User: The target is the ribonuclease P protein component.

Target sequence: MASRQNADSPDKPEDASAAQAAQSQTAECASGLLDYDALLAGETFPKALRLRKPGEFRHVFANATRFANRHWTFLVRENGLPIPRMGLAIARKQAGKAHDRNRIKRIARECFRKQKRALVGYDIVILARQGVADVDNATLVRSFEHLVRKIRKHFQTKDTQ

Starting minibinder sequence: MELEEIIELLRELKENGPSPDLVQIATARLYIRRDIMSKEDKELADSLYSRFNVPSDFDFEFD

Modelled complex:
Amino acid sequence: MASRQNADSPDKPEDASAAQAAQSQTAECASGLLDYDALLAGETFPKALRLRKPGEFRHVFANATRFANRHWTFLVRENGLPIPRMGLAIARKQAGKAHDRNRIKRIARECFRKQKRALVGYDIVILARQGVADVDNATLVRSFEHLVRKIRKHFQTKDTQ
Amino acid sequence: MELEEIIELLRELKENGPSPDLVQIATARLYIRRDIMSKEDKELADSLYSRFNVPSDFDFEFD
């Protein structure tokens, strides 16, 4: 089994069966067995669209394009899949109390699941910047949407030449 | 040599002070490696947090 390929490159090849080995349909997406239309339907956030294992996060960190504004930092890396995937990296000291961290996570997940079709093809790690615990929901939502637009513009421009 | 690169980036960011965002990213990147670090590498990382006045109790929830 030669599932790992990236000895010469910082970009780890998509070993779909290992990288998504949780019970999720996303592991099978990478192997070509999953229903991508079902994963992208509506405003759900199935496990297949989540980054969960430490290696998946490390993969993004190793070679990401950074998009940031006042409230959020998105680290974005092409994944070679017909789906987006998102994970959160929330600093405990910087995001306030536990209920504040849970609020921030909920906002990020809600925004992502509503906009997931706009982010197809990318793995995204989201960090909350210092001070977000004191910011109201509507402002955090608009701030999130602003970065999604920046991501789309950035990669759309590279594609059109 | 990714660990050494992350540590050097952290030193540069702390000394040259470009933004707290980049420091946060570097520390998150270092933190997510902790499960694959040797005891010696963990001690090195911890000593560098102290040396460069990065909060030693700084951690992340990955979710």

Reply: All structures and changes in binding described here are predictions, not measurements.

User: What happens when the binder's isoleucine 32 is mutated to valine?

Reply: Ile32 sits in the binder's second helix, against the target's Pro54, Phe57, Arg58 and Phe61. The mutation is predicted to be neutral, so the starting design remains the reference, the best design so far. Valine keeps those contacts and a backbone hydrogen bond to Arg58, suggesting that one fewer carbon matters little.

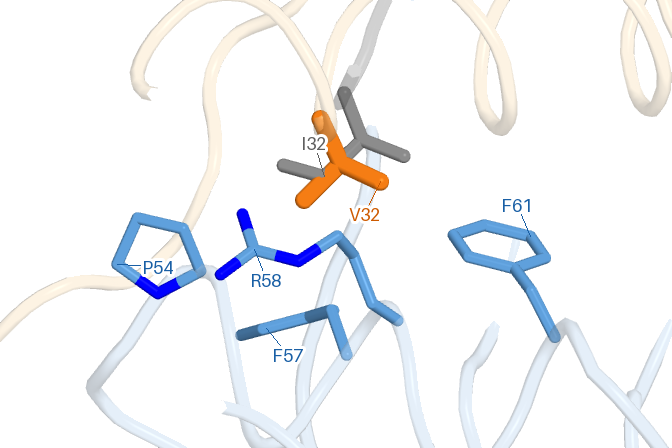
Isoleucine 32 to valine, with the old side chain gray, the new one orange, and target Pro54, Phe57, Arg58 and Phe61 blue. Here and below, any dashes link polar atoms that lie close in one sampled model; a bond that most other predictions lack is treated as absent in the text.

User: What about glutamate 61 to tryptophan?

Reply: This loop residue forms a salt bridge with target Lys105. The candidate ties with the reference in silico and is set aside. Tryptophan loses the bridge but rests on target Leu88 and hydrogen bonds to it backbone to backbone, perhaps an even trade.

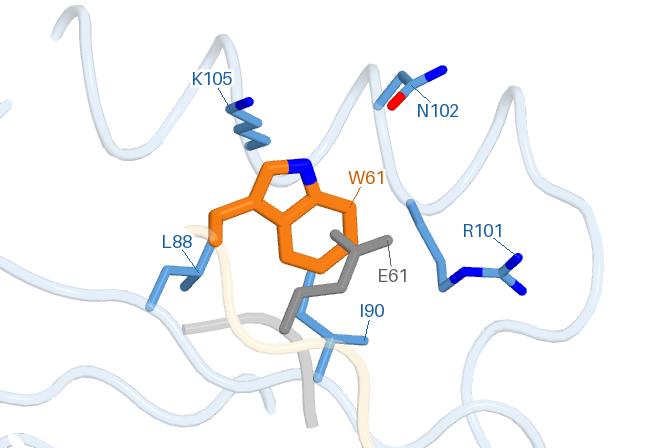
Glutamate 61 to tryptophan near target Leu88 and Lys105, with the old binder laid onto the new pose.

User: And phenylalanine 60 to glutamate?

Reply: Phe60, in the binder's strand, lies against target Ala89. The mutation is predicted to diminish binding and is dropped. The candidate cannot be placed reliably on the target, so its contacts are unknown, but a charge probably suits this nonpolar spot poorly.

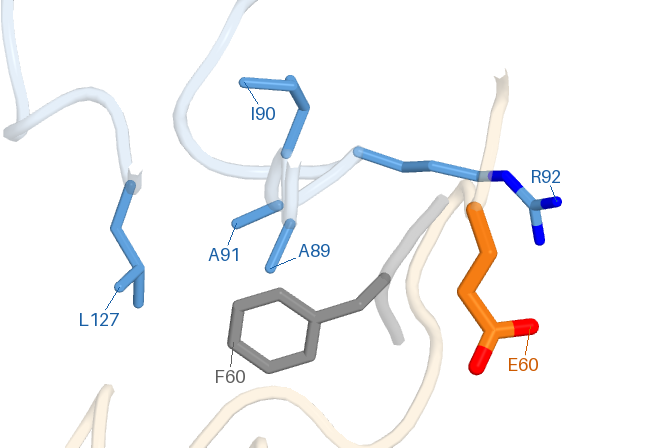
Phenylalanine 60 to glutamate, laid onto the earlier design's pose near target Ala89, Ala91 and Leu127.

User: How about glutamate 61 to aspartate together with phenylalanine 62 to leucine?

Reply: In the binder's tail, Glu61 pairs with target Lys105 and Phe62 touches target Phe57. This candidate greatly outperforms the reference in silico and replaces it. Asp61 forms salt bridges with target Lys105 and Arg109, and also rests on target Leu88 and bonds to its backbone. Leu62 meets the target's Lys53, Pro54 and Phe57. The smaller side chains may seat the tail better along this basic surface, though neither mutation can be credited alone.

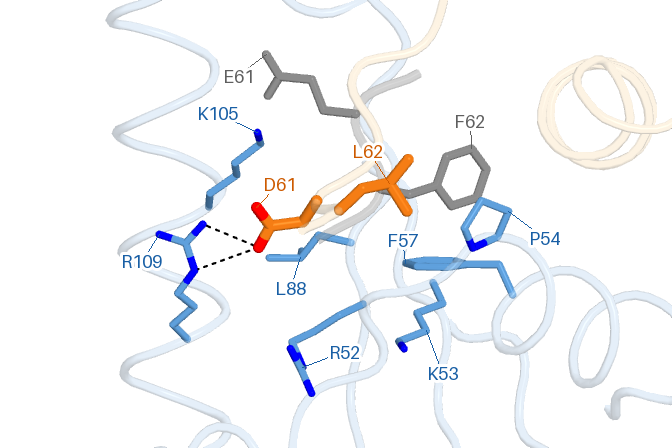
Glutamate 61 to aspartate and phenylalanine 62 to leucine near target Phe57, Leu88, Lys105 and Arg109, with the old binder laid onto the new pose.

User: What does phenylalanine 58 to isoleucine do?

Reply: From the strand, Phe58 contacts target Ala91, and its backbone hydrogen bonds to target Arg92. A large loss of binding is predicted, so the reference stands. Isoleucine touches target Ala89 and Ala91, but the Arg92 bond disappears, as does one between binder Gln24 and target Gln94. The flat ring may fit here in a way that a branched chain cannot.

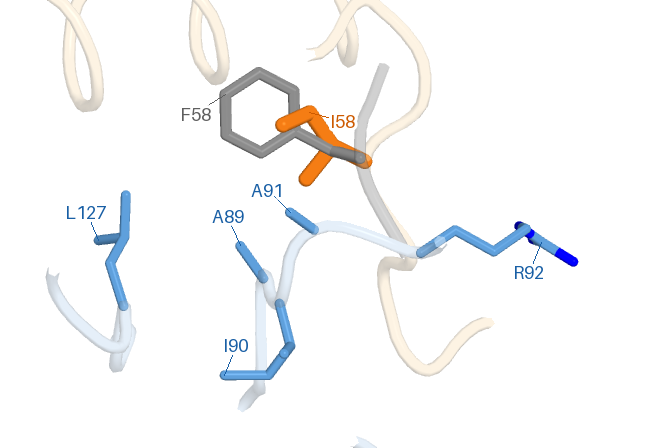
Phenylalanine 58 to isoleucine beside target Ala89, Ala91 and Arg92.

User: And glutamine 24 to leucine?

Reply: Gln24, in the second helix, touches target Leu127 and hydrogen bonds to the target's Gln94 side chain and Ala128 backbone. The predicted effect is neutral, and glutamine stays. Leucine gives up both bonds and lies against target Leu127 and Arg129, so nonpolar contact may compensate.

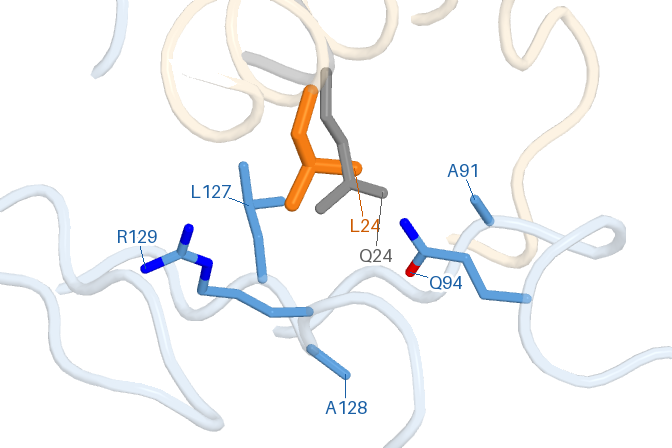
Glutamine 24 to leucine among target Gln94, Leu127, Ala128 and Arg129.

User: What about arginine 33 to serine?

Reply: Arg33, also in the second helix, leans on target Arg58. The mutation is predicted to boost binding, and this candidate becomes the reference. Serine only grazes Arg58, and binder Ile32 also stops resting against that residue. The gain plausibly comes from removing a positive charge beside another.

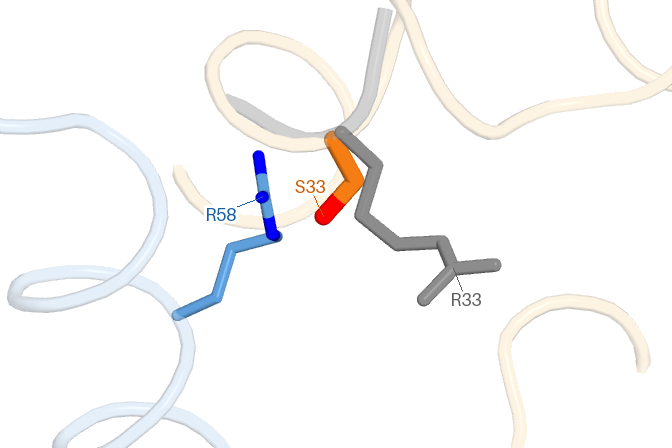
Arginine 33 to serine next to target Arg58.

User: How does aspartate 21 to glutamate fare with valine 54 to isoleucine?

Reply: Asp21, in the second helix, forms salt bridges with target Arg66 and Arg129 and a hydrogen bond with target Thr73. The binder's loop residue Val54 brushes target Lys93. Predicted binding is about unchanged, and neither mutation is kept. Glu21 makes only faint contacts and Ile54 no lasting ones, so the contacts do not explain why the candidate holds level.

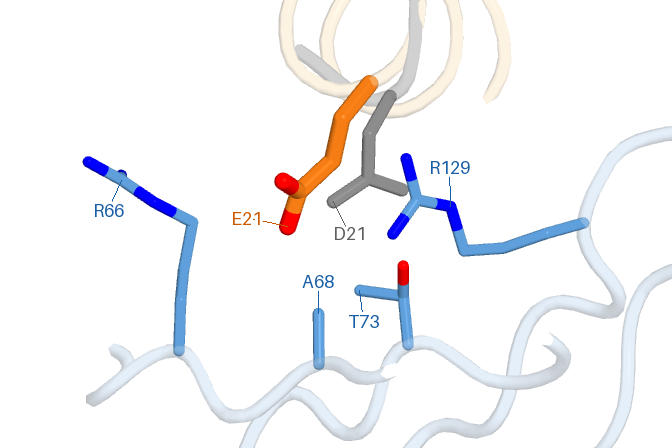
Aspartate 21 to glutamate near target Arg66, Thr73 and Arg129.

User: And aspartate 21 to tryptophan?

Reply: This replaces the same partner of target Arg66, Thr73 and Arg129. The candidate underperforms in silico and is discarded. Tryptophan lies against target Arg66, Ala68 and Arg129 without the polar bonds. Since glutamate also loses those bonds, the likelier cause is added bulk or the missing negative charge near two arginines.

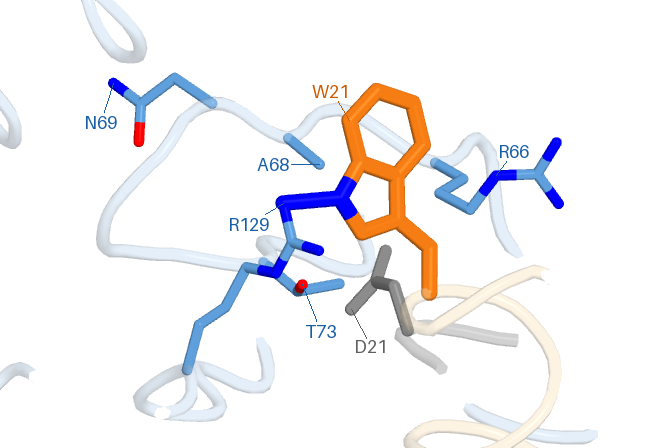
Aspartate 21 to tryptophan near target Arg66, Ala68 and Arg129.

User: What about isoleucine 32 to glutamate plus phenylalanine 58 to methionine?

Reply: Binder Ile32 covers the target's Pro54, Phe57 and Phe61, while binder Phe58 sits on target Ala91. The pair is predicted to be strongly deleterious and is rejected. No dependable model of the complex emerges. A charge in a hydrophobic patch and the loss of a ring could each contribute.

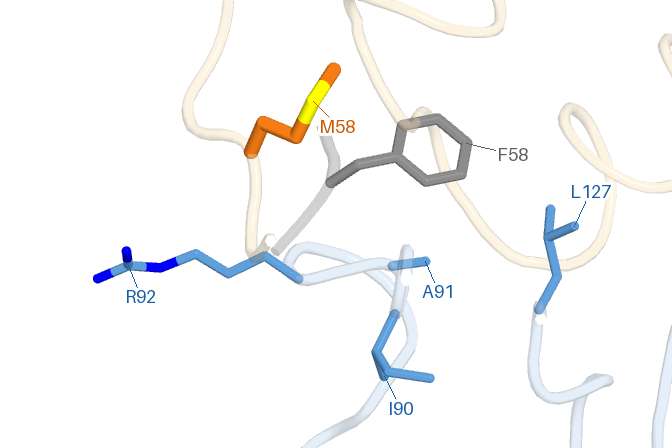
Phenylalanine 58 to methionine near target Ile90, Ala91, Arg92 and Leu127.

User: And isoleucine 32 to phenylalanine with aspartate 57 to glutamate?

Reply: Ile32 occupies that same patch, and Asp57, in a binder loop, holds target Arg92 through a salt bridge and a backbone hydrogen bond. In silico, this candidate underperforms by a wide margin, leaving the reference in place. Glu57 preserves those links and Phe32 additionally reaches target Ala89, but binder Ile25 and Phe60 lose touch with target Phe61. The new ring may crowd its neighbors, although the two mutations cannot be separated.

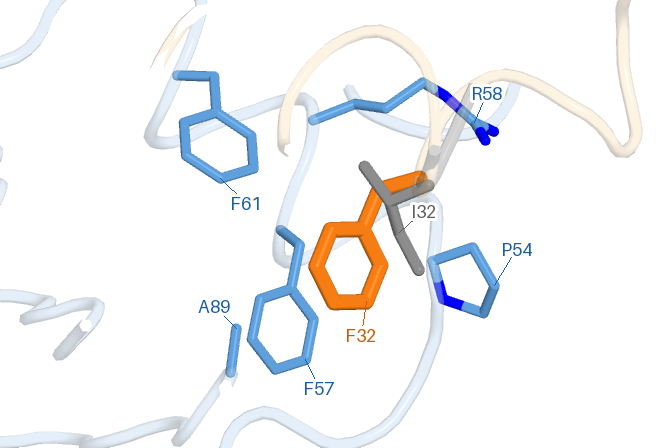
Isoleucine 32 to phenylalanine among target Pro54, Phe57, Phe61 and Ala89.

User: What does phenylalanine 58 to isoleucine do now that the reference carries Ser33?

Reply: Phe58 still rests on target Ala91. The mutation is again predicted to diminish binding sharply and is dropped. Isoleucine touches target Ala89 and Ala91, while this time binder Asp21 parts from target Arg129, and binder Leu22 from target Arg66. Both attempts suggest that the ring also helps position the second helix.

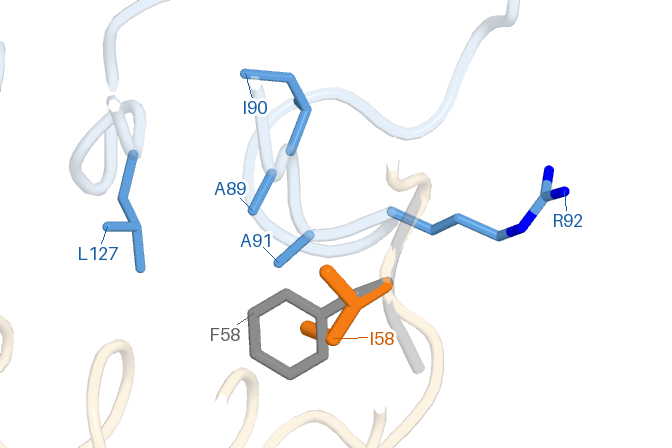
Phenylalanine 58 to isoleucine with target Ala89, Ala91 and Leu127.

User: How about glutamate 2 to threonine?

Reply: Glu2, near the binder's amino terminus, has no persistent contact with the target. The mutation is predicted to be neutral and is not retained. Threonine makes no such contact either, which probably explains the indifference.

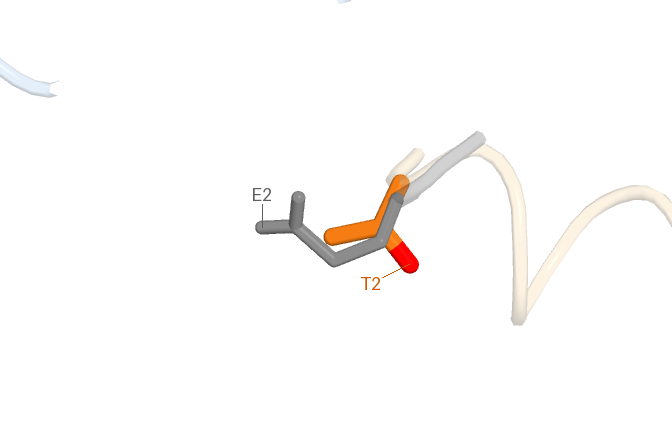
Glutamate 2 to threonine, with no target residue near enough to draw.

User: And glutamine 24 to arginine?

Reply: Gln24 engages the target's Gln94, Leu127 and Ala128. Arginine is predicted to be deleterious, so glutamine remains. It keeps the Gln94 hydrogen bond but loses the one to Ala128 and comes close to target Arg129. Because leucine loses both bonds at no predicted cost, charge repulsion is the likely problem.

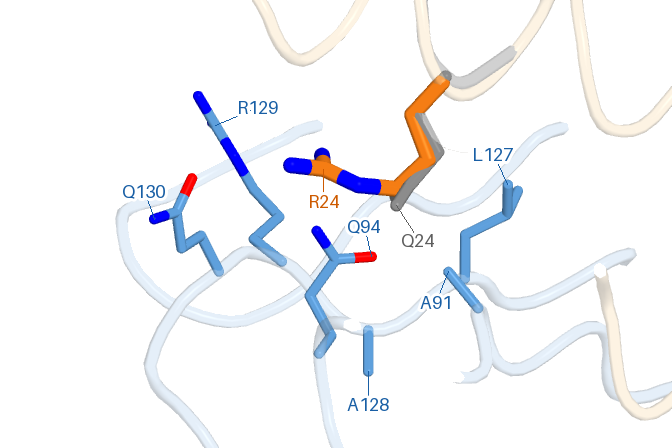
Glutamine 24 to arginine near target Gln94, Leu127 and Arg129.

User: What about arginine 29 to tyrosine?

Reply: Arg29 extends from the second helix onto target Phe61. The candidate matches the reference in silico and is not adopted. Tyrosine spreads over target Arg58, Phe61 and Ala62, but the wider contact apparently adds little.

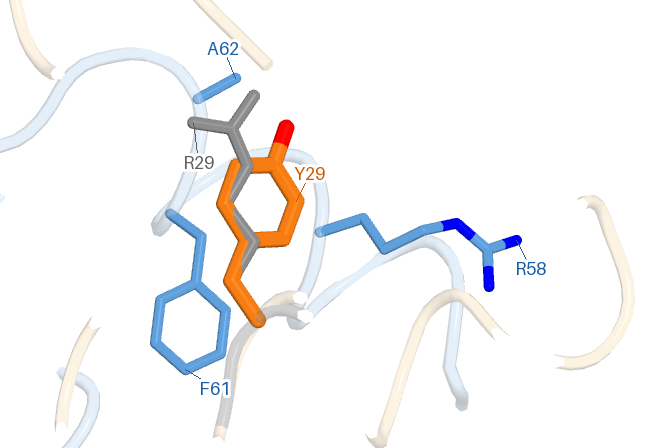
Arginine 29 to tyrosine beside target Arg58, Phe61 and Ala62.

User: And isoleucine 25 to valine?

Reply: Ile25, on the same helix, touches the target's Phe61, Arg66, Thr73 and Leu75. Predicted binding hardly moves, and isoleucine stays. Valine retains only Phe61 and Leu75, suggesting that these hydrophobic partners matter most.

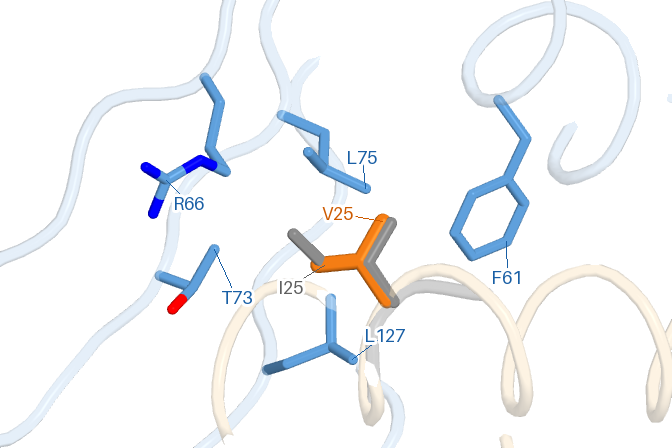
Isoleucine 25 to valine among target Phe61, Arg66, Thr73 and Leu75.

User: What does proline 18 to alanine do?

Reply: Pro18 lies in the loop before the second helix, without a stable target contact. The mutation is predicted to be beneficial, making this candidate the reference. Alanine has no stable contact either, so the contacts do not account for the gain. A more flexible loop is one possibility.

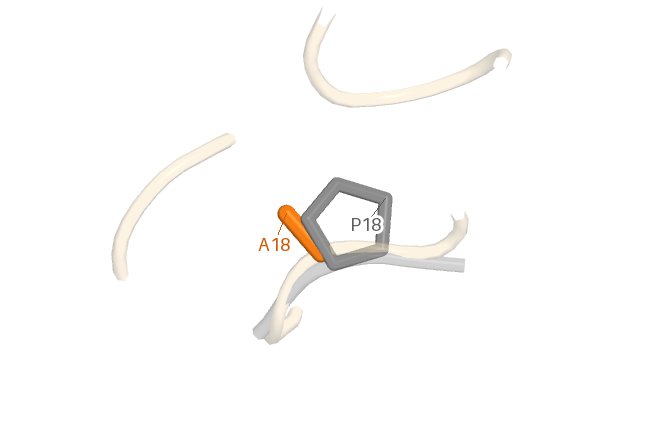
Proline 18 to alanine, with no target residue close enough to show.

User: How about glutamine 24 to serine with aspartate 59 to valine?

Reply: Gln24 hydrogen bonds to target Gln94 and Ala128. Asp59, in the binder's strand, forms salt bridges with target Arg101 and Lys105 and pairs with the backbone of target Ile90. The candidate underperforms in silico and is not kept. Ser24 scarcely reaches the target, and Val59 retains only the backbone bond. Either set of lost interactions could be responsible.

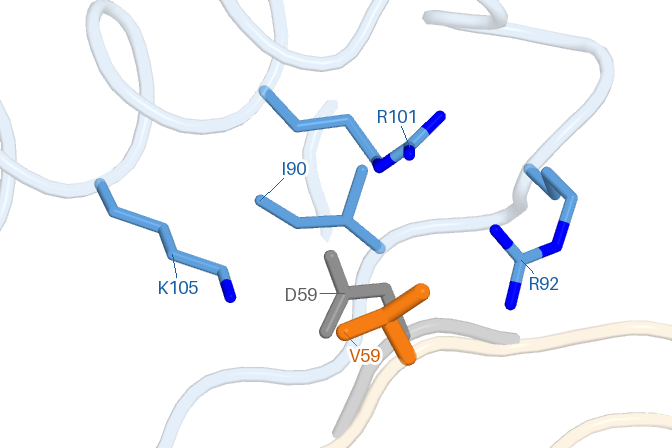
Aspartate 59 to valine near target Ile90, Arg101 and Lys105.

User: Which design is best overall?

Reply: It combines proline 18 to alanine, arginine 33 to serine, glutamate 61 to aspartate and phenylalanine 62 to leucine. It far outperforms the starting design in silico, and its interface is predicted with confidence.

Final sequence: MELEEIIELLRELKENGASPDLVQIATARLYISRDIMSKEDKELADSLYSRFNVPSDFDFDLD

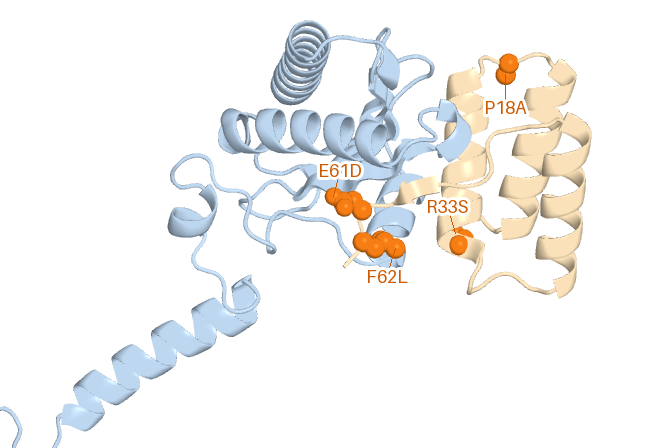
The final complex, with the target pale blue, the binder pale orange and the side chains that differ from the start as orange spheres.

User: What does this target want from a binder?

Reply: The predictions favor a hydrophobic center bordered by acidic residues. On the binder's helix, positions 25 and 32 suit isoleucine or valine, facing the patch around target Phe61. On its strand, phenylalanines at 58 and 60 are favored over target Ala91 and Ala89.

Around that center, binder Asp21 faces target Arg66 and Arg129, while binder Asp57, Asp59 and Asp61 combine backbone pairing with salt bridges to target Arg92, Arg101, Lys105 and Arg109. The largest predicted gain comes from binder Asp61 and Leu62 together, with further gains from serine at 33 and alanine at 18.

The predictions argue against arginine at binder positions 24 and 33, where it meets target arginines, against tryptophan at 21, and against giving up either strand phenylalanine. Charge or a large ring at 32 also looks risky, as does losing the acid at 59, though that evidence comes only from paired mutations.